# Mutating a nanobody against a bacterial twin-arginine translocation pathway signal protein

The target was a bacterial protein annotated as "Twin-arginine translocation pathway signal".

Target sequence: MAGMCFTSPLAVFASREPMQALTFFHTHTGEQLQINHVPGILSVANQAKINTFLRDFRTGAIHPIDSGLLDIISAVKTRTHNDGIIEVISGYRSAETNQLLQGNSTGVAKKSLHMKGQAIDIRIRNLSTCNLRDVAANLRSGGVGYYAKSDFVHLDTGRSRTW

Starting nanobody, numbered sequentially along the chain: QVQLQESGGGLVQPGGSLRLSCAASGFTFSNYDMRWYRQAPGEEREFVAFIFVPRDTTNYADSVKGRFTISRDNGKNTLYLQMNSLKPEDTAVYFCVAFLNDYDSSWGQGTQVTVSS

The two are predicted to dock like this:
């Protein structure tokens, strides 16, 4: 059986996931970042760019960002056919910043996944935060929190849960 | 309850200087990110400058960079905006803003700055 034994996993891998341009705007720093993202693959260069973009903007501290966050965002944009800018409200938080925020308001967790580079708070232009939440929750790829009054959605790469 | 009271606005000639003050009460001032915004008639509110806790990291809109300086005095619970080399396009109501977290803010009532000969 010579003809059926030569399938290559790499060829299947290369043909499955379209490249998607993700454009981010940071609501606190005013910075913009565009990266070309293939779900499941994050180049060293794009990892460095996203780590810097999502740094703790108060302290300047940089931490590795879980590439699964980009996969979640890309999947939402694909399912909704959305090409809007991703507005970032919060990314990585150092322990110093997280402790400060806990003192100022309720709802900031002591062991936030923001402190591990595993969470992001966003809205996406031309997509309601309600629809963003619904689509992200249906992915079952992590935590999804909906904050209607502040108009954002929390996404994380922790266990699948919603609030 | 957060309370913010701006002062120091007024009429000034082009090239002149003003220093805005914002007296803060009802919260632990040293723990809060502070900002200045402005709004000209018929325009949307525009970011001017921020000063972020805990390290007093500052940033400015491109239109004011090099001319305006944000600072704070935690001992007096007061935020400042030093405005130098003022231009007619700086005419606006200036607002002091406290950010309780990354998404919730409290706004002062504003102070008018008018730059005109």
């Amino acid at each position: 059986m010579a003809g059926m034994c030569f399938t290559s996993p790499l060829a299947v891998f290369a043909s499955r996931e379209p490249m998607q341009a993700l454009t981010f705007f940071h609501t606190h720093t005013g910075e913009q970042l565009q990266i070309n993202h293939v779900p499941g693959i994050l180049s060293v260069a794009n990892q460095a760019k996203i780590n810097t973009f999502l740094r703790d903007f108060r302290t300047g501290a940089i931490h590795p960002i879980d590439s699964g966050l980009l996969d979640i965002i890309s999947a939402v944009k694909t399912r909704t056919h959305n090409d809007g800018i991703i507005e970032v409200i919060s990314g990585y938080r150092s322990a110093e910043t997280n402790q400060l925020l806990q003192g100022n308001s309720t709802g900031v967790a002591k062991k936030s996944l923001h402190m591990k580079g595993q969470a992001i708070d966003i809205r996406i232009r031309n997509l309601s935060t309600c629809n963003l939440r619904d689509v992200a929750a249906n992915l079952r790829s992590g935590g999804v929190g909906y904050y209607a009054k502040s108009d954002f959605v929390h996404l994380d790469t922790g266990r699948s849960r919603t609030w | 309850q957060v309370q913010l009271q701006e002062s120091g606005g007024g009429l000034v000639q082009p090239g002149g200087s003003l220093r805005l003050s914002c007296a803060a009460s009802g919260f632990t001032f040293s723990n809060y990110d502070m900002r200045w915004y402005r709004q000209a008639p018929g325009e949307e509110r525009e970011f001017v400058a921020f000063i972020f806790v805990p390290r007093d990291t500052t940033n400015y809109a491109d239109s004011v960079k090099g001319r305006f300086t944000i600072s704070r005095d935690n001992g007096k619970n007061t935020l400042y905006l030093q405005m130098n080399s003022l231009k007619p396009e700086d005419t606006a109501v200036y607002f002091c803003v406290a950010f309780l977290n990354d998404y919730d803010s409290s706004w002062g009532q504003g102070t008018q700055v008018t730059v005109s000969s």

Every structure and binding effect described here was predicted by computation, not measured.

## D102→L

In the starting nanobody, the first reference, CDR3's D102 formed salt bridges with target R58 and R93, hydrogen-bonded to S90 and, through its backbone, H28, and lay against F57. Adopting D102→L was predicted to loosen the hold on the target greatly.

No reliable bound structure emerged. Leucine is about the size of aspartate but has no charge, so it probably left both arginines without a partner.

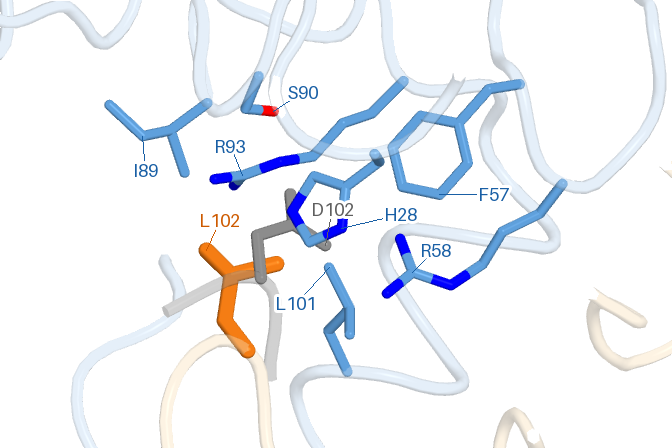
D102→L near target H28, R58, S90 and R93, with the old side chain gray, the new one orange and target residues blue. Each close-up shows one of several predicted models, with close polar atoms joined by dashes; a bond that most other predictions lack is treated as absent in the text.

## P54→K, R55→Y and D104→N

In CDR2, P54 rested on target E96, while R55 paired with that glutamate and touched target T59. CDR3's D104 hydrogen-bonded to target S150. The prediction placed this variant about level with the reference, which stayed.

Binder K54 found no lasting partner and binder N104 only grazed S150. The new tyrosine kept the contact with T59 and hydrogen-bonded to E96, while binder N59 gained a hydrogen bond to target E31. Gains may have offset losses.

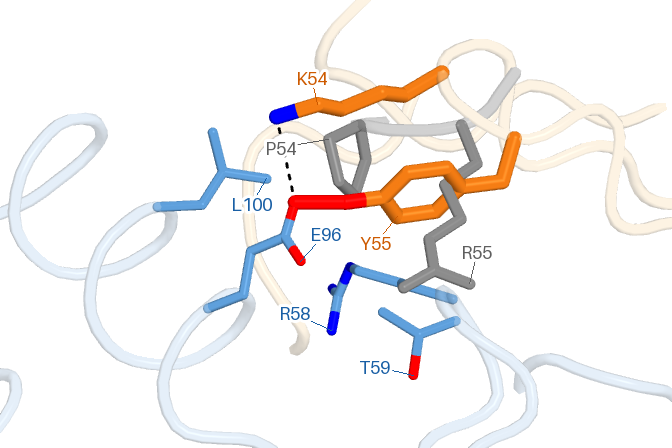
R55→Y and P54→K with target R58, T59, E96 and L100.

## V53→W, P54→L, R55→G and S105→P

CDR2's V53 touched target L100, and P54 and R55 both met target E96. The binder's S105, in CDR3, had no regular partner. In the model, this variant looked like a much worse binder than the reference.

Its placement was too uncertain to read contacts from. Three consecutive substitutions may have reshaped CDR2, and proline may have constrained CDR3.

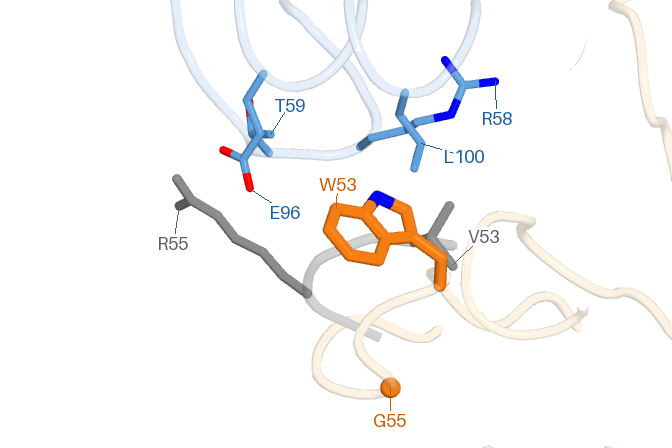
V53→W and R55→G overlaid on the reference's pose, with target R58, T59, E96 and L100.

## N31→K, D33→G, F52→R and F99→L

In CDR1, the backbone of N31 hydrogen-bonded to target N104, and D33 paired with target R58. CDR2's F52 lay against target H28, F57 and R58, and CDR3's F99 against H28. The computed verdict was far looser binding.

The model could not settle on a complex. Removing an acid and adding an arginine beside target R58 could have caused repulsion, though none of the mutations was tested alone.

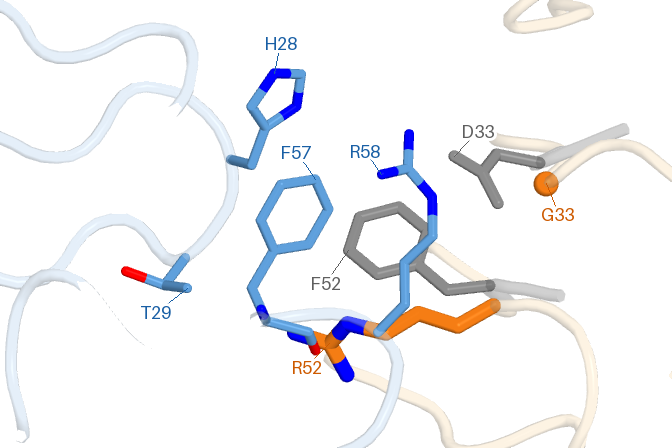
F52→R and D33→G overlaid on the reference's pose, with target H28, T29, F57 and R58.

## R55→T, N59→Y and D104→L

The binder's R55 met target T59 and E96, its N59 in CDR2 brushed target T29, and its D104 hydrogen-bonded to target S150. The combination was predicted to be a setback.

No dependable pose was found, leaving the cause open. Threonine was probably too short to reach E96, and tyrosine may have been too bulky beside T29.

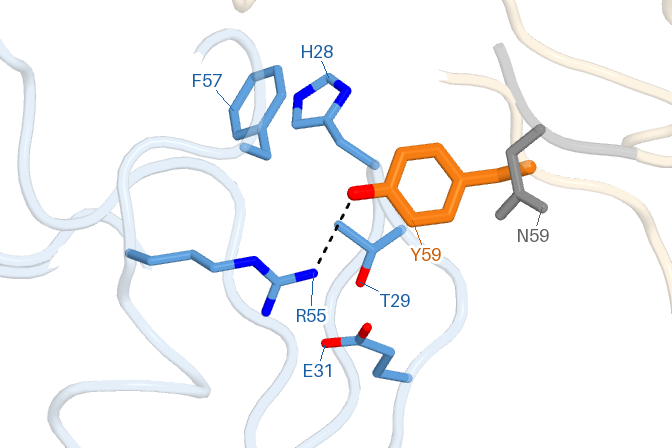
N59→Y with target H28, T29, E31, R55 and F57.

## F50→N

CDR2's F50 made only glancing contact with target H28. With F50→N in place, the nanobody was expected to hold the target much more tightly, and this variant became the reference.

N50 hydrogen-bonded to the backbone of H28. An exposed loop backbone offers polar groups that an amide can satisfy and a phenyl ring cannot, which probably explains the gain. Made alone, this mutation could take full credit.

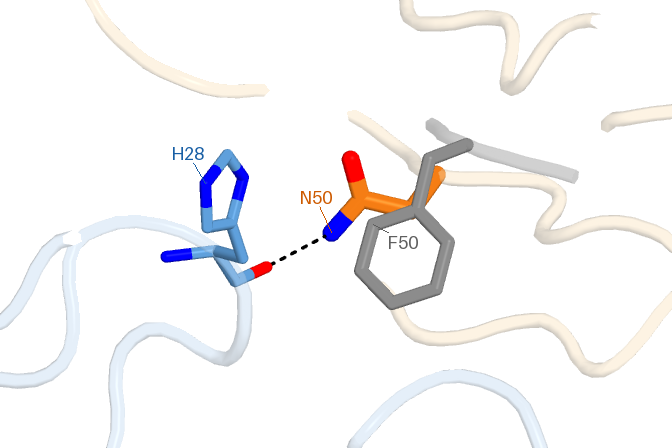
F50→N beside target H28.

## N50→F, R55→G, L100→E and D104→F

N50 held the backbone of target H28, and the binder's R55 engaged target T59 and E96. In CDR3, L100 skimmed target L101 and N104, while D104 bonded to target S150. The calculation put this variant far below the reference.

It yielded no trustworthy complex. Undoing F50→N was the obvious suspect, though the other mutations could have contributed.

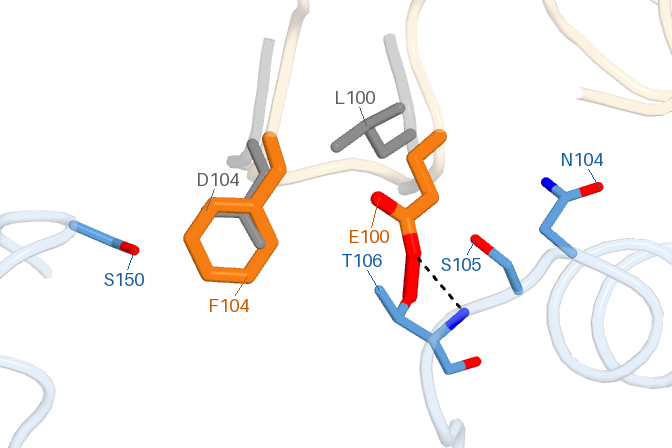
L100→E and D104→F with target N104, S105, T106 and S150.

## D33→E, F52→R, R55→Y and Y103→E

Binder D33 and F52 both touched target R58, and binder R55 reached target T59 and E96. CDR3's Y103 lay on target S150 and F152. The modelled variant looked like a far poorer binder than the reference.

Its binding mode stayed unresolved. R55→Y had been tolerated earlier, so suspicion fell more on the arginine introduced near R58 and on swapping a ring for an acid beside the greasy F152.

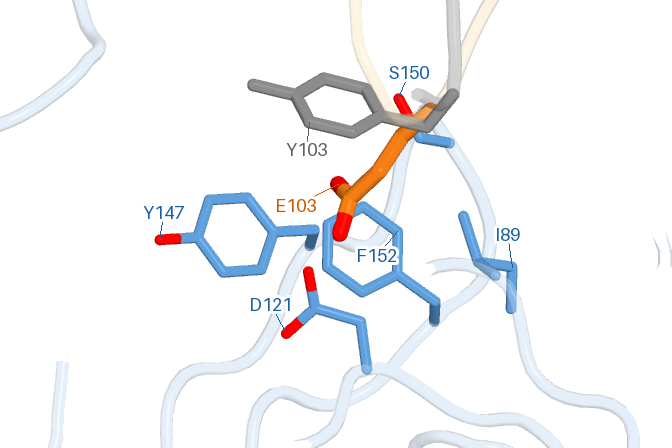
Y103→E overlaid on the reference's pose, with target I89, D121, Y147, S150 and F152.

## R55→H

The binder's R55 formed a salt bridge with target E96, rested on target T59 and hydrogen-bonded to that threonine's backbone. Predicted binding came out on par with the reference, which was kept.

Histidine scarcely reached either residue. The arginine's contacts were apparently worth little, perhaps because water competes well for an exposed salt bridge.

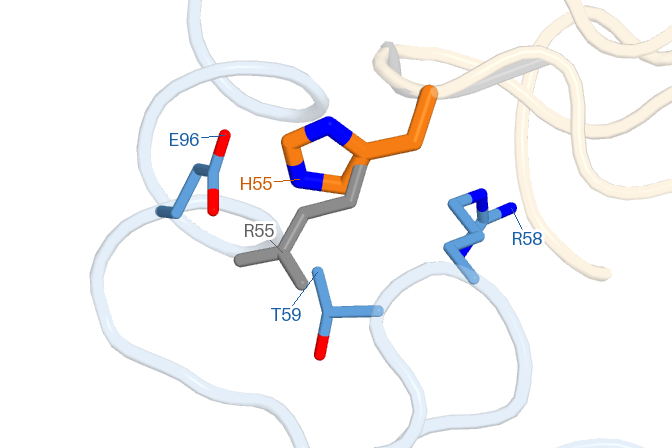
R55→H with target R58, T59 and E96.

## D33→L, D56→G and L100→E

Binder D33 paired with target R58, CDR2's D56 had no steady partner, and binder L100 lightly touched target L101 and N104. The trio was a predicted improvement and became the reference.

L33 gave up the salt bridge and only brushed target H28 and F57, and G56 remained out of contact. The backbone of E100 hydrogen-bonded to target N104, as binder N31 now did through its side chain, and binder P54 settled against target T59 and L100. A better fit along that helix may have outweighed the lost charge pair, but no single mutation could be credited.

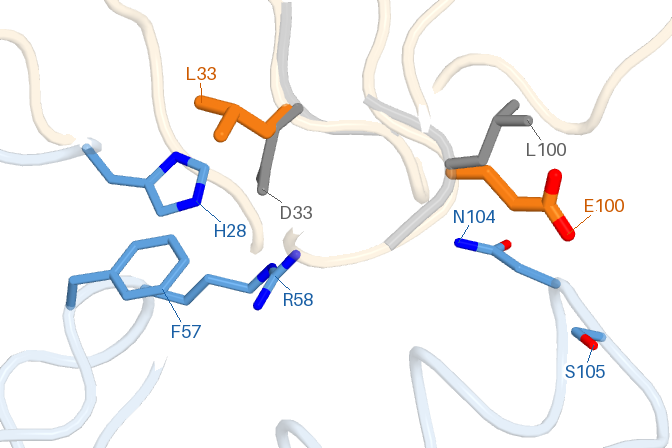
L100→E and D33→L with target H28, F57, R58, N104 and S105.

## N31→H, N59→L and Y103→W

Binder N31 touched target L100 and bonded to N104, binder N59 hydrogen-bonded to the backbone of target T29, and Y103 covered target I89, S150 and F152. Taking these mutations was expected to weaken the grip.

H31 still reached N104 through its backbone, L59 touched T29 without bonding, and W103 lost I89. Binder N50 also let go of target H28. Losing hydrogen bonds along the H28–T29 backbone plausibly drove the decline.

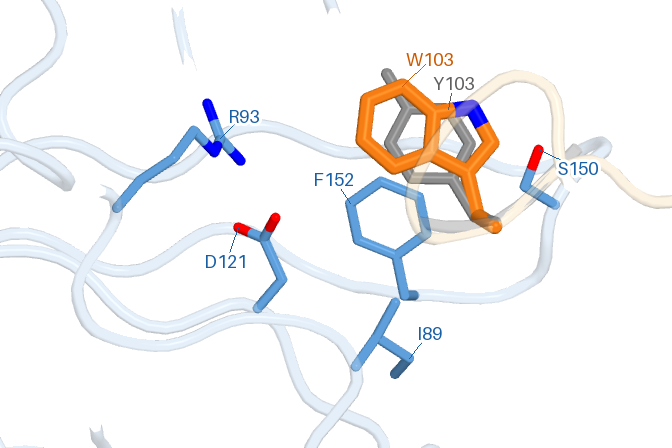
Y103→W with target I89, R93, D121, S150 and F152.

## R55→G, N59→S and Y103→N

The binder's R55 contacted target T59 and E96, its N59 held the backbone of target T29, and its Y103 spanned target I89, S150 and F152. The prediction ranked this variant below the reference.

G55 and S59 made no lasting contacts, while N103 kept I89 and F152 but lost S150. The smaller side chains probably surrendered more than a new backbone hydrogen bond from binder V53 to target R58 could repay.

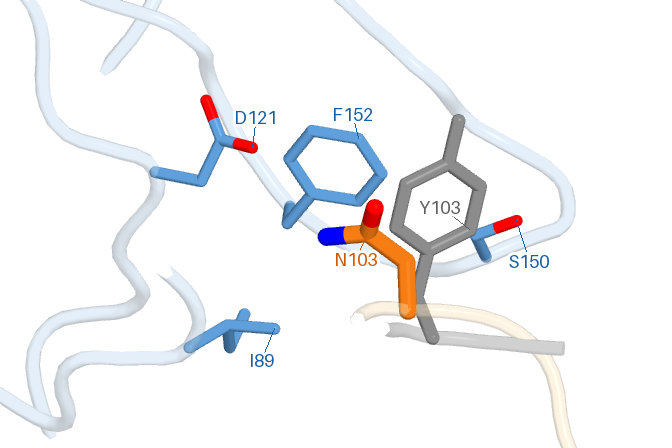
Y103→N with target I89, D121, S150 and F152.

## N31→H, F52→P and D104→Y

Binder N31 met target L100 and N104, F52 lay on target H28 and F57, and D104 by now only grazed target S150. By computation, this looked like a much weaker binder than the reference.

H31 stayed near the same partners, P52 touched target R58 instead, and Y104 found none. Binder N50 and N59 both lost their hydrogen bonds to the target's backbone. Proline may have distorted CDR2, although the earlier N31→H variant had also lost the N50 bond.

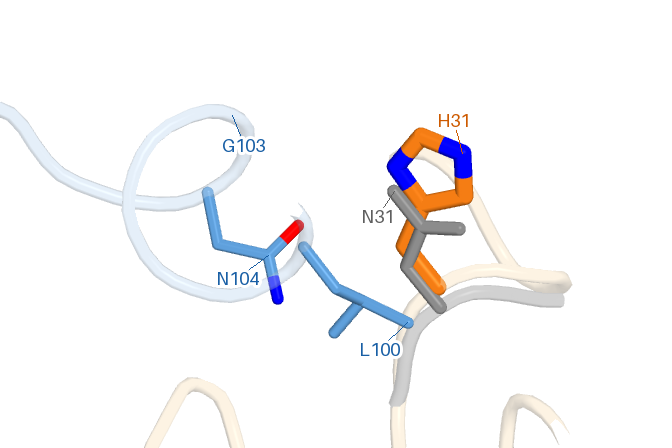
N31→H with target L100, G103 and N104.

## L33→D, N50→F, E100→R and D104→S

Binder L33 brushed target H28 and F57, N50 bonded to the backbone of H28, E100's backbone bonded to target N104, and D104 skimmed target S150. The expected result was far looser binding.

D33 recovered its salt bridge with target R58, R100 kept the backbone bond, and S104 had no steady contact. F50 lay against target H28 and T29 but could not replace asparagine's hydrogen bond. That was the likeliest cause, given what F50→N had done alone.

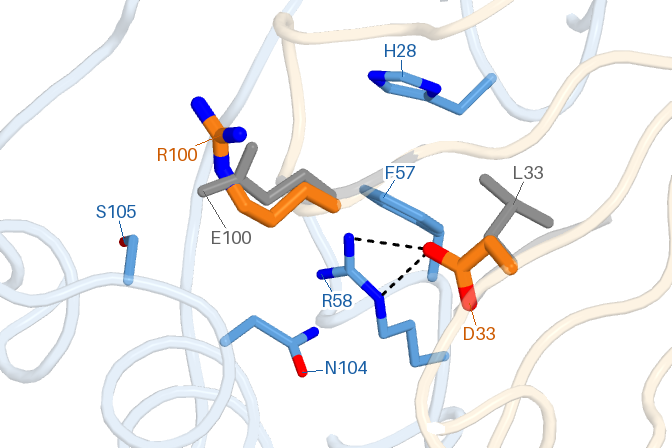
E100→R and L33→D with target H28, F57, R58, N104 and S105.

## L33→D, F52→A, R55→L and D104→T

Binder L33 lay loosely by target H28 and F57, and F52 rested on both. Binder R55 contacted target T59 and E96, and D104 grazed target S150. This set was predicted to be an improvement and became the reference.

D33 again paired with target R58, A52 fitted against F57 and R58, L55 kept only T59, and T104 had no regular partner. Elsewhere on the binder, R35 and framework F47 gained contact with H28, and framework Y37 hydrogen-bonded to the backbone of target T27. The smaller alanine may have let that loop sit closer, though the mutations were not separated.

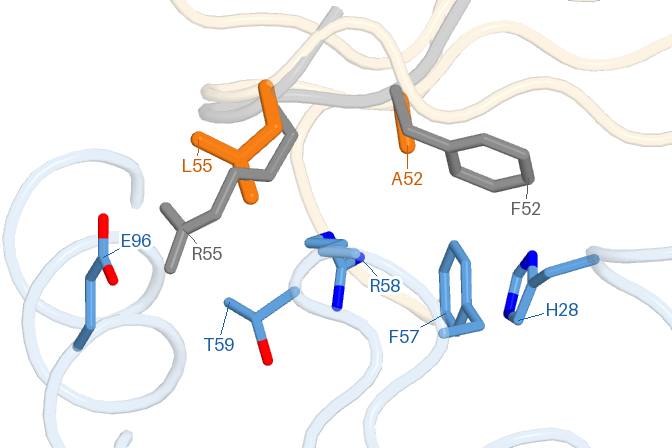
F52→A and R55→L with target H28, F57, R58, T59 and E96.

## The final design

The last variant was the best overall, with a confidently modelled interface and much stronger predicted binding than the start. It carried F50→N, F52→A, R55→L, D56→G, L100→E and D104→T, with D33 restored.

Final sequence: QVQLQESGGGLVQPGGSLRLSCAASGFTFSNYDMRWYRQAPGEEREFVANIAVPLGTTNYADSVKGRFTISRDNGKNTLYLQMNSLKPEDTAVYFCVAFENDYTSSWGQGTQVTVSS

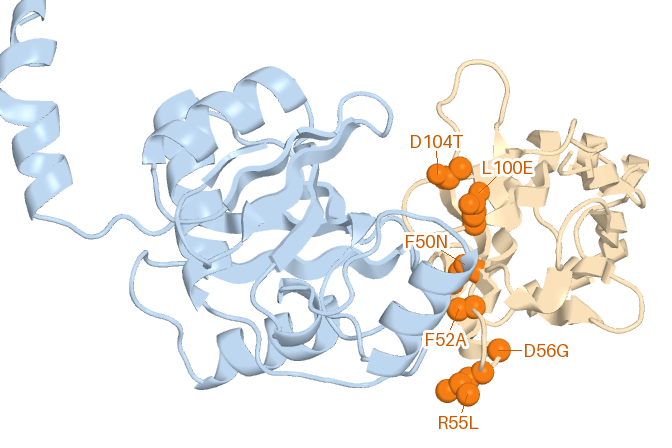
The final complex, with the target pale blue, the binder pale orange and side chains that differ from the start as orange spheres.

## What this target wants

The predictions most clearly favored an aspartate at binder position 102, facing target R58, R93 and S90, and an asparagine at 50, bonding to the backbone of target H28. Hydrophobic residues fared much worse at both. Binder R35, Y37, F47 and F99 completed the contacts around the target's T27–G30 loop.

On weaker evidence from combined mutations, they favored keeping binder Y103 against target I89 and F152, and binder N59 beside target T29. Binder position 33 accepted aspartate or leucine, and E100 met target N104 through its backbone. Alanine suited position 52, whereas arginine and proline appeared there only in poor variants.

Neither the salt bridge from binder 55 to target E96 nor the hydrogen bond from binder 104 to target S150 looked necessary. The changes to avoid were those that stripped the acid from 102 or broke the bond to H28's backbone from 50, and probably those that added positive charge beside target R58.